Target, a YabP family protein from Caldicellulosiruptor: MDERKNLKSKIHSVLIENREKITINGVDDVESFDENNIILVINDELLVIKGFDLRINKINTETGEVFIEGQIYSLEYGESPKKGLLSRLFK

Starting binder, a nanobody (VHH): ELQLVESGGGLVQAGGSLTVSCAASGDVESIFVQGWSRQAPGKERELVAEIGIFGGTSYADTVKGRFTISRDNAKNTLYLQMNSLKPEDTAMYYCAARLLLGGEYSPDHWGQGTQVTVSG

Modelled complex:
């Protein structure tokens, strides 16, 4: 039996505490963020975190860990990252 | 607290190559993302390339395949290698950085710019 249809390249995990803190492992990039939306790239997919007063407190690039605080409303996995320049800098 | 100083601009013939540099000092350990933008006379400023804290890069379509952004963390220096230059690449090139603790609430930090002029 072919168990491999779409092998995952690395482990991804999410820990949510009191809907106020998120610890996320296996992050490949931070696509964008502001106080209401944080968009991460994980295994060639987007994870959209919506909330209020969201902040990225810490990033560990060795482990792909991202630490987020704020009031968390939703986490939604979805579409592949868009190709091309995504502005993380203001013009 | 974060200072960015560009260098390496100049006059170059079409088809030629040029590397611009951006030396960072101050709060360099707080940098979340760095990049290059450019502004030609009479045009709006446009983002050219950026490199994130995880090392991922992205490029504007107009420079993809010709320009390469890179970073030397030991020297706190950001580079933009520009190949196959065209007259439309003529612009003031600005180094930019965004600090992690600033989020979107703080403005990006910008250098003074370095002029790149492509003749022919």
């Amino acid at each position: 039996m072919d168990e491999r249809k779409n092998l995952k390249s690395k482990i991804h995990s999410v820990l949510i505490e009191n809907r106020e803190k998120i610890t996320i492992n296996g992050v490949d990039d931070v696509e964008s963020f502001d106080e209401n939306n944080i968009i991460l790239v994980i295994n060639d997919e987007l994870l959209v975190i919506k909330g209020f007063d969201l902040r990225i407190n810490k990033i560990n690039t060795e482990t792909g860990e991202v630490f987020i605080e704020g009031q968390i409303y939703s986490l939604e996995y979805g579409e592949s990252p868009k190709k091309g320049l995504l502005s993380r800098l203001f013009k | 607290e974060l200072q960015l100083v560009e260098s390496g601009g100049g006059l170059v013939q079409a088809g030629g190559s040029l590397t611009v540099s951006c030396a960072a000092s101050g709060d360099v350990e707080s940098i979340f993302v760095q990049g290059w933008s450019r502004q030609a006379p009479g045009k709006e400023r446009e983002l050219v390339a950026e490199i994130g804290i995880f090392g991922g890069t992205s490029y504007a379509d107009t420079v993809k395949g010709r320009f390469t952004i890179s970073r030397d963390n030991a020297k706190n220096t950001l580079y933009l290698q520009m190949n196959s230059l065209k007259p439309e690449d003529t612009a003031m090139y600005y180094c930019a950085a965004r600090l992690l603790l600033g989020g979107e609430y703080s403005p990006d930090h910008w250098g003074q710019g370095t002029q790149v002029t492509v003749s022919g």

The site comprised the target's strand segments Asp28 to Asp34, Ile56 to Asn60 and Gly64 to Val66, with the loop residues Val27, Thr61 and Gly84 to Lys91. Numbering ran sequentially along each chain, without an antibody scheme.

All structures and outcomes here were predicted rather than measured, and real binding may differ. Each variant introduced substitutions into the parent sequence, the best binder up to that point. The starting nanobody could not be placed on the target with confidence.

## Variant 1

Glu50Arg+Phe54Arg put positive charges in CDR2, at positions whose contacts were unknown. For this pair, the model expected binding to hold roughly steady. The placement remained uncertain, and the starting sequence stayed the parent.

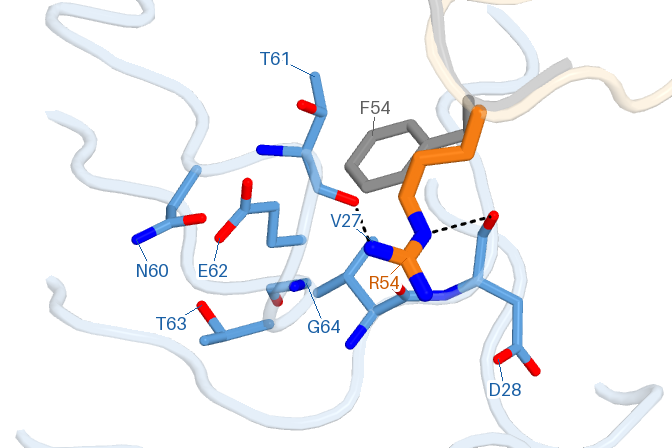
Phe54Arg, with the old side chain in gray, the new one in orange, and target residues including Val27, Asp28 and Glu62 in blue. Each close-up shows one of several predicted models, with close polar atoms joined by dashes; the discussion ignores those that don't recur across predictions.

## Variant 2

Gly35His+Gly103Arg added side chains in CDR1 and CDR3. Predicted affinity declined from that of the parent sequence. Replacing glycine can strain a backbone, but no reliable complex was available to test that idea. Neither substitution was kept.

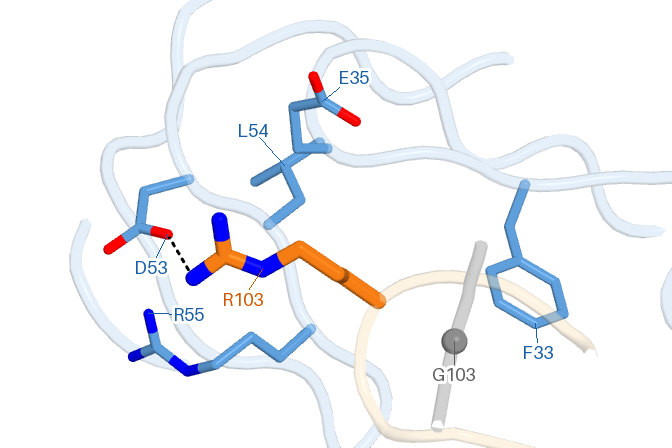
Gly103Arg, with target residues including Glu35, Asp53 and Arg55.

## Variant 3

Gly35Arg+Phe54Met added a charge to CDR1 and exchanged a CDR2 ring for a flexible chain. Binding to the target was predicted to be reduced. The uncertain placement offered no explanation, and the pair was dropped.

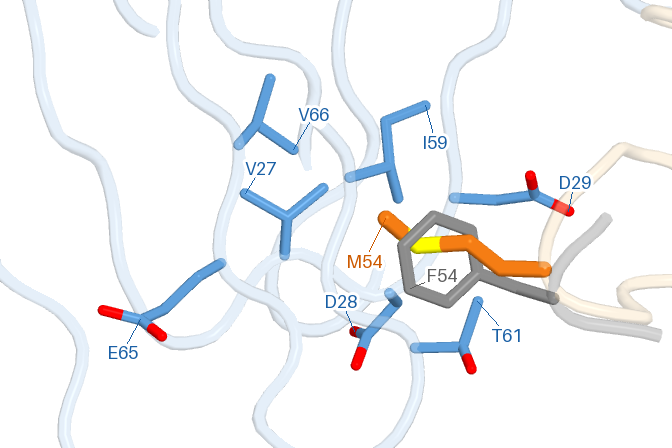
Phe54Met, with target residues including Val27, Ile59 and Val66.

## Variant 4

Gly103Ser gave CDR3 a small polar side chain. The model expected binding to stay about the same. The binder still lacked a settled position, and the parent sequence stood.

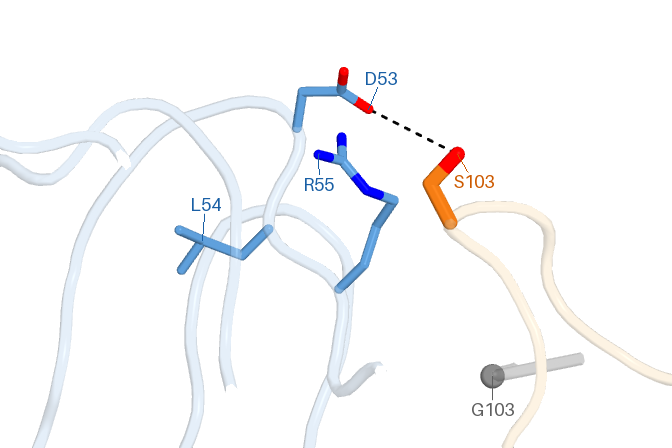
Gly103Ser, with the old binder laid onto the new pose beside target Asp53, Leu54 and Arg55.

## Variant 5

Glu50Trp+Tyr59Gly added an aromatic side chain at one CDR2 position and removed one at another. Computed affinity fell below that of the parent sequence. No dependable contacts showed why, and both were discarded.

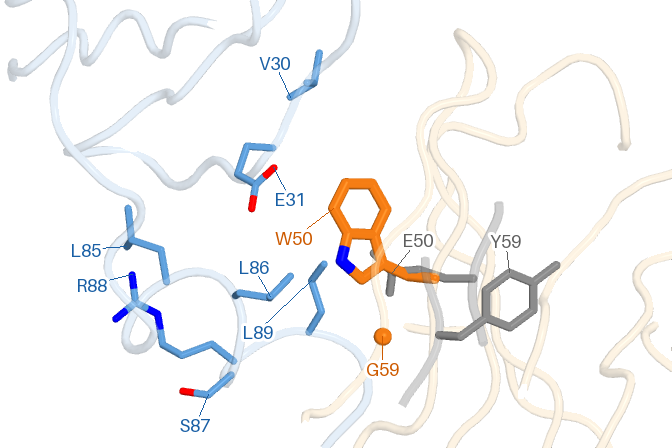
Glu50Trp+Tyr59Gly, with target Val30, Glu31 and Leu85 to Leu89.

## Variant 6

Phe54Trp enlarged an aromatic side chain in CDR2. Modelled binding was reduced, so phenylalanine stayed. The indole may have been too bulky here, although the complex was too uncertain to show it.

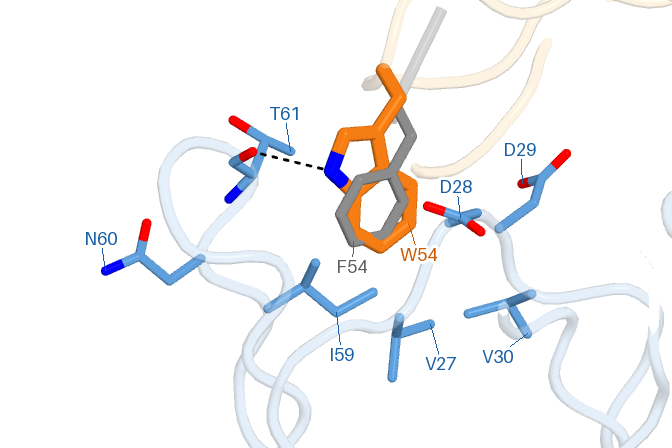
Phe54Trp, with target residues including Val27, Asp29, Ile59 and Thr61.

## Variant 7

Phe32Trp made the same exchange in CDR1, where the phenylalanine had no established contacts. For this substitution, the model expected binding to rise.

The binder now had a well-defined position. Its Trp32 lay against target Val30, Ser32, Phe33 and Arg88 and hydrogen-bonded to the Val30 backbone. Tryptophan's broader face and ring NH probably helped anchor the loop between the strand and the target's C-terminal tail. This variant became the parent sequence.

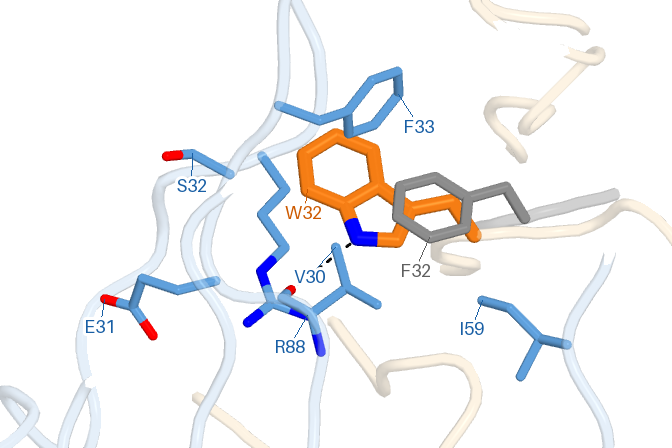
Phe32Trp, with target residues including Val30, Ser32, Phe33 and Arg88.

## Variant 8

Ile53Leu+Arg98Lys made two conservative exchanges. In CDR2, Ile53 had rested on target Ile59 and Thr61; in CDR3, Arg98 had hydrogen-bonded to the backbone of target Arg88. Predicted affinity declined from the parent's, and the placement became uncertain again. Altered branching or lysine's shorter reach could have been responsible, and neither change was retained.

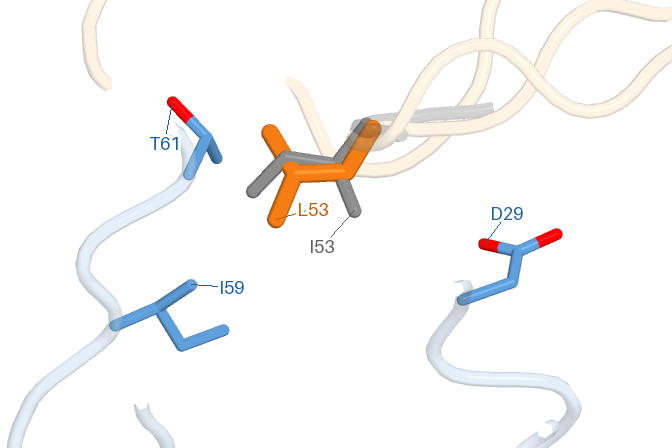
Ile53Leu, with target Asp29, Ile59 and Thr61.

## Variant 9

Arg98Asn+Tyr105Gly shortened the residue bonded to the target's Arg88 backbone and removed a CDR3 ring that had no consistent partner. Binding was predicted to weaken. The binder again lost its defined position, leaving the cause unresolved, and the parent sequence stood.

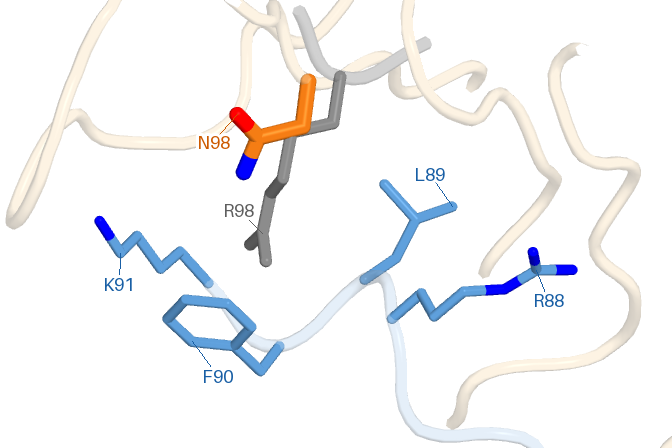
Arg98Asn, with target Arg88, Leu89, Phe90 and Lys91.

## Variant 10

Leu100Ile+Gly103Ser altered CDR3, where Leu100 had contacted target Phe33, Ile56 and Ile59, and Gly103 had grazed target Arg55. The model expected binding to rise.

Ile100 kept those hydrophobic partners and also reached target Val30, while Ser103 made no lasting contact. A better fit of isoleucine to this nonpolar patch was plausible, since Gly103Ser alone had been neutral, though in an earlier parent. Both were carried forward.

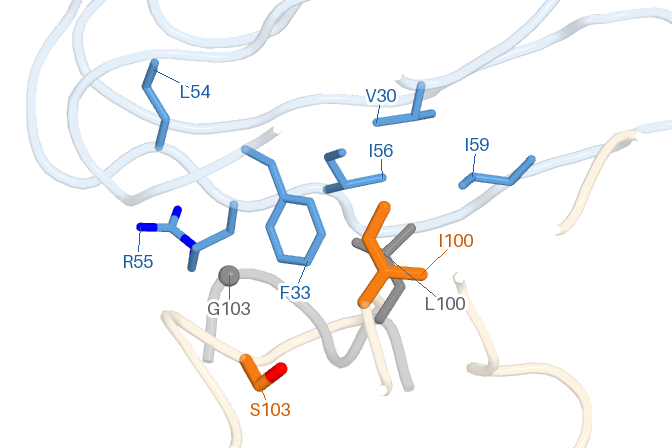
Leu100Ile+Gly103Ser, with target residues including Val30, Phe33, Ile56 and Ile59.

## Variant 11

Gly56Ala+Glu104Ser+Asp108Pro spanned CDR2 and CDR3. Gly56 had lacked a steady partner, Glu104 had brushed target Phe33, and Asp108 had lain against target Leu89 while hydrogen-bonding to the Phe90 backbone. Computed affinity improved over the parent sequence.

Ser104 settled against target Ser32 and Phe33, bonding to the Phe33 backbone through both its own backbone and its hydroxyl. Its small size probably let the loop approach the strand. Ala56 and Pro108 only lightly touched target Asp29 and Leu89, respectively.

Elsewhere, binder Glu50 traded its packing against target Arg88 and its bonds to the Ser87 and Arg88 backbone for a salt bridge with Arg88. Binder Arg98 gained a bond to the backbone of target Leu89. All three substitutions were kept, with their separate contributions unknown.

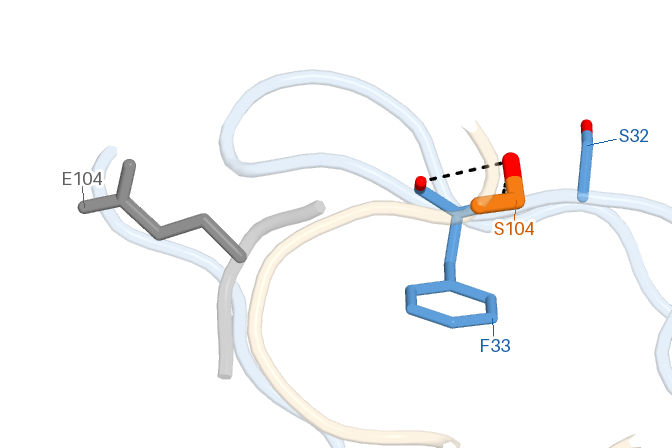
Glu104Ser, with the old binder laid onto the new pose beside target Ser32 and Phe33.

## Variant 12

Val33Leu+Leu101Thr+Tyr105Ser changed a CDR1 residue seated on target Arg88 and Leu89, along with two peripheral CDR3 residues. Leu101 had skimmed target Phe33, and Tyr105 target Asp34 and Lys91. Predicted binding was essentially unchanged.

Leu33 kept the same partners, Thr101 had no steady one, and Ser105 just reached target Lys91. Binder Phe54 exchanged target Asp29 for Val66, binder Ile100 exchanged target Phe33 for Lys58, and binder Trp32 lost its hydrogen bond. Gains and losses seemingly balanced, and the parent sequence was retained.

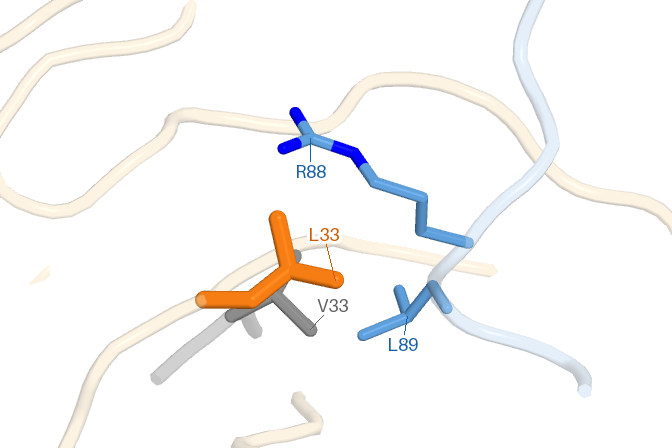
Val33Leu, with target Arg88 and Leu89.

## Variant 13

Ile53Val+Gly102Glu trimmed the side chain lying on target Ile59 and Thr61 and replaced a glycine that had grazed target Phe33 and Asp34. The model expected binding to fall.

Val53 kept only Ile59, and Glu102 made slight contact with Phe33. Binder Glu50, Phe54 and Ala56 gained packing, while binder Trp32 lost its hydrogen bond. A carboxylate near target Asp34, or the loss of glycine's flexibility, may have been costly. The pair was set aside.

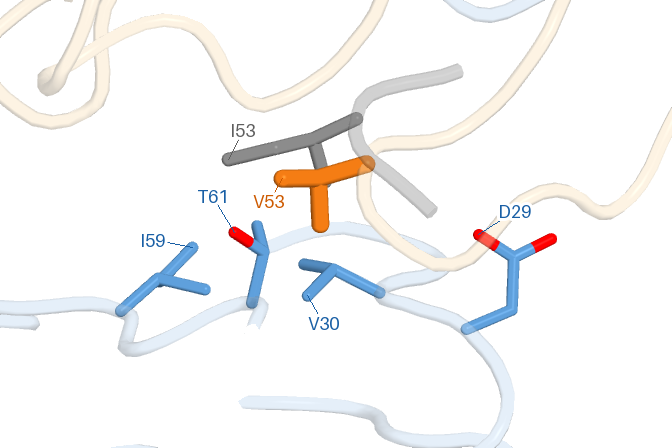
Ile53Val, with target Asp29, Val30, Ile59 and Thr61.

## Variant 14

Ile53Thr+Ile100Met+Ser103Glu changed three contacting residues. Ile53 had met target Ile59 and Thr61, Ile100 had met target Phe33, Ile56 and Ile59, and Ser103 by now lay against target Asp34. Predicted affinity dropped far below the parent's.

Thr53 retained only Ile59, Met100 kept the same partners, and Glu103 sat against Asp34 and close to target Glu35. Charge repulsion was a likely contributor, perhaps compounded by a polar threonine on a nonpolar surface. None was carried forward.

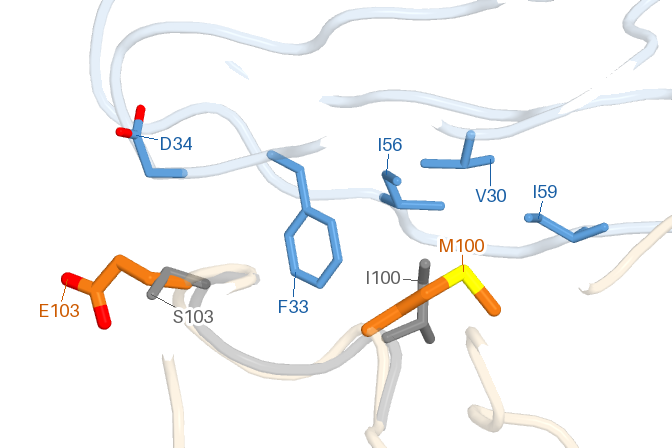
Ile100Met+Ser103Glu, with target residues including Phe33, Asp34, Ile56 and Ile59.

## Variant 15

Ile53Val+Arg98Gly shortened the residue on target Ile59 and Thr61 and removed an arginine that had leaned on target Leu89 and bonded to the backbone of Arg88, Leu89 and Lys91. Binding to the target was predicted to improve.

Val53 kept Ile59, and Gly98 scarcely reached Leu89. Binder Glu50 gained packing and a backbone hydrogen bond with target Arg88, binder Phe54 added target Val66, and binder Trp32 lost its hydrogen bond.

Variant 13 had shared this parent and Ile53Val, so the difference lay in having Arg98Gly instead of Gly102Glu. Removing arginine may have eased crowding or repulsion beside the target's basic tail, but the contacts alone did not explain the gain. This pair entered the parent sequence.

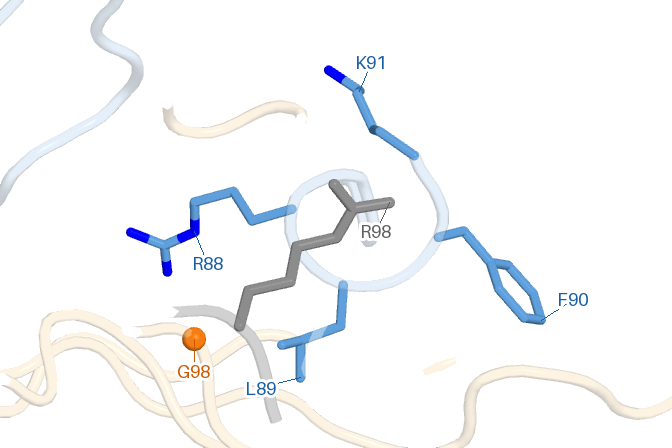
Arg98Gly, with target Arg88, Leu89, Phe90 and Lys91.

## Variant 16

Phe54Val+Tyr59Gly+Leu99Ile removed two CDR2 rings and reshaped a CDR3 side chain. Phe54 had spread across target Val27, Asp28, Asp29, Ile59, Thr61, Gly64 and Val66, whereas Tyr59 and Leu99 had merely brushed target Leu86 and Phe33, respectively. The model expected binding to fall.

Val54 reached only Asp28, the light contacts at the other two positions persisted, and binder Val53 regained target Thr61. Losing phenylalanine's broad coverage was the likeliest cause, and the parent sequence stood.

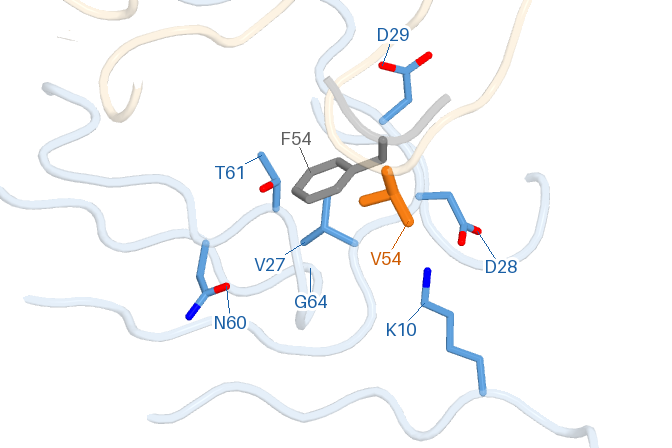
Phe54Val, with target residues including Val27, Asp28, Asp29 and Thr61.

## The resulting design

The best design was variant 15, predicted to bind far better than the start, with a confidently modelled interface. It carried Phe32Trp+Ile53Val+Gly56Ala+Arg98Gly+Leu100Ile+Gly103Ser+Glu104Ser+Asp108Pro.

Final sequence: ELQLVESGGGLVQAGGSLTVSCAASGDVESIWVQGWSRQAPGKERELVAEIGVFGATSYADTVKGRFTISRDNAKNTLYLQMNSLKPEDTAMYYCAAGLILGSSYSPPHWGQGTQVTVSG

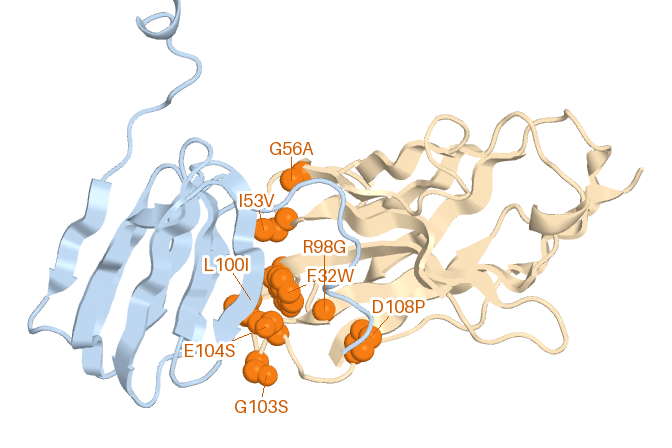
The whole final complex, with the target in pale blue, the binder in pale orange, and side chains that differ from the start as orange spheres.

The predictions favored aromatic and branched hydrophobic side chains over the target's strands. Tryptophan at binder position 32, the only substitution to help on its own, met target Val30, Phe33 and Arg88. Phenylalanine at 54 covered the surface around target Val27 and Val66, while valine at 53 and isoleucine at 100 met target Ile59. Small serines at 103 and 104 suited the target strand from Ser32 to Asp34, with 104 bonding to its backbone.

At the target's tail, the favored design paired binder Glu50 with target Arg88, surrounded target Leu89 with binder Val33, Leu47, Ala96 and Pro108, and needed no side chain at 98.

The predictions argued against tryptophan at binder position 54. Less certainly, because these changes came in combinations, they also disfavored valine at 54, threonine at 53, large side chains at 35, and glutamate at 102 or 103 near the target's Asp34 and Glu35.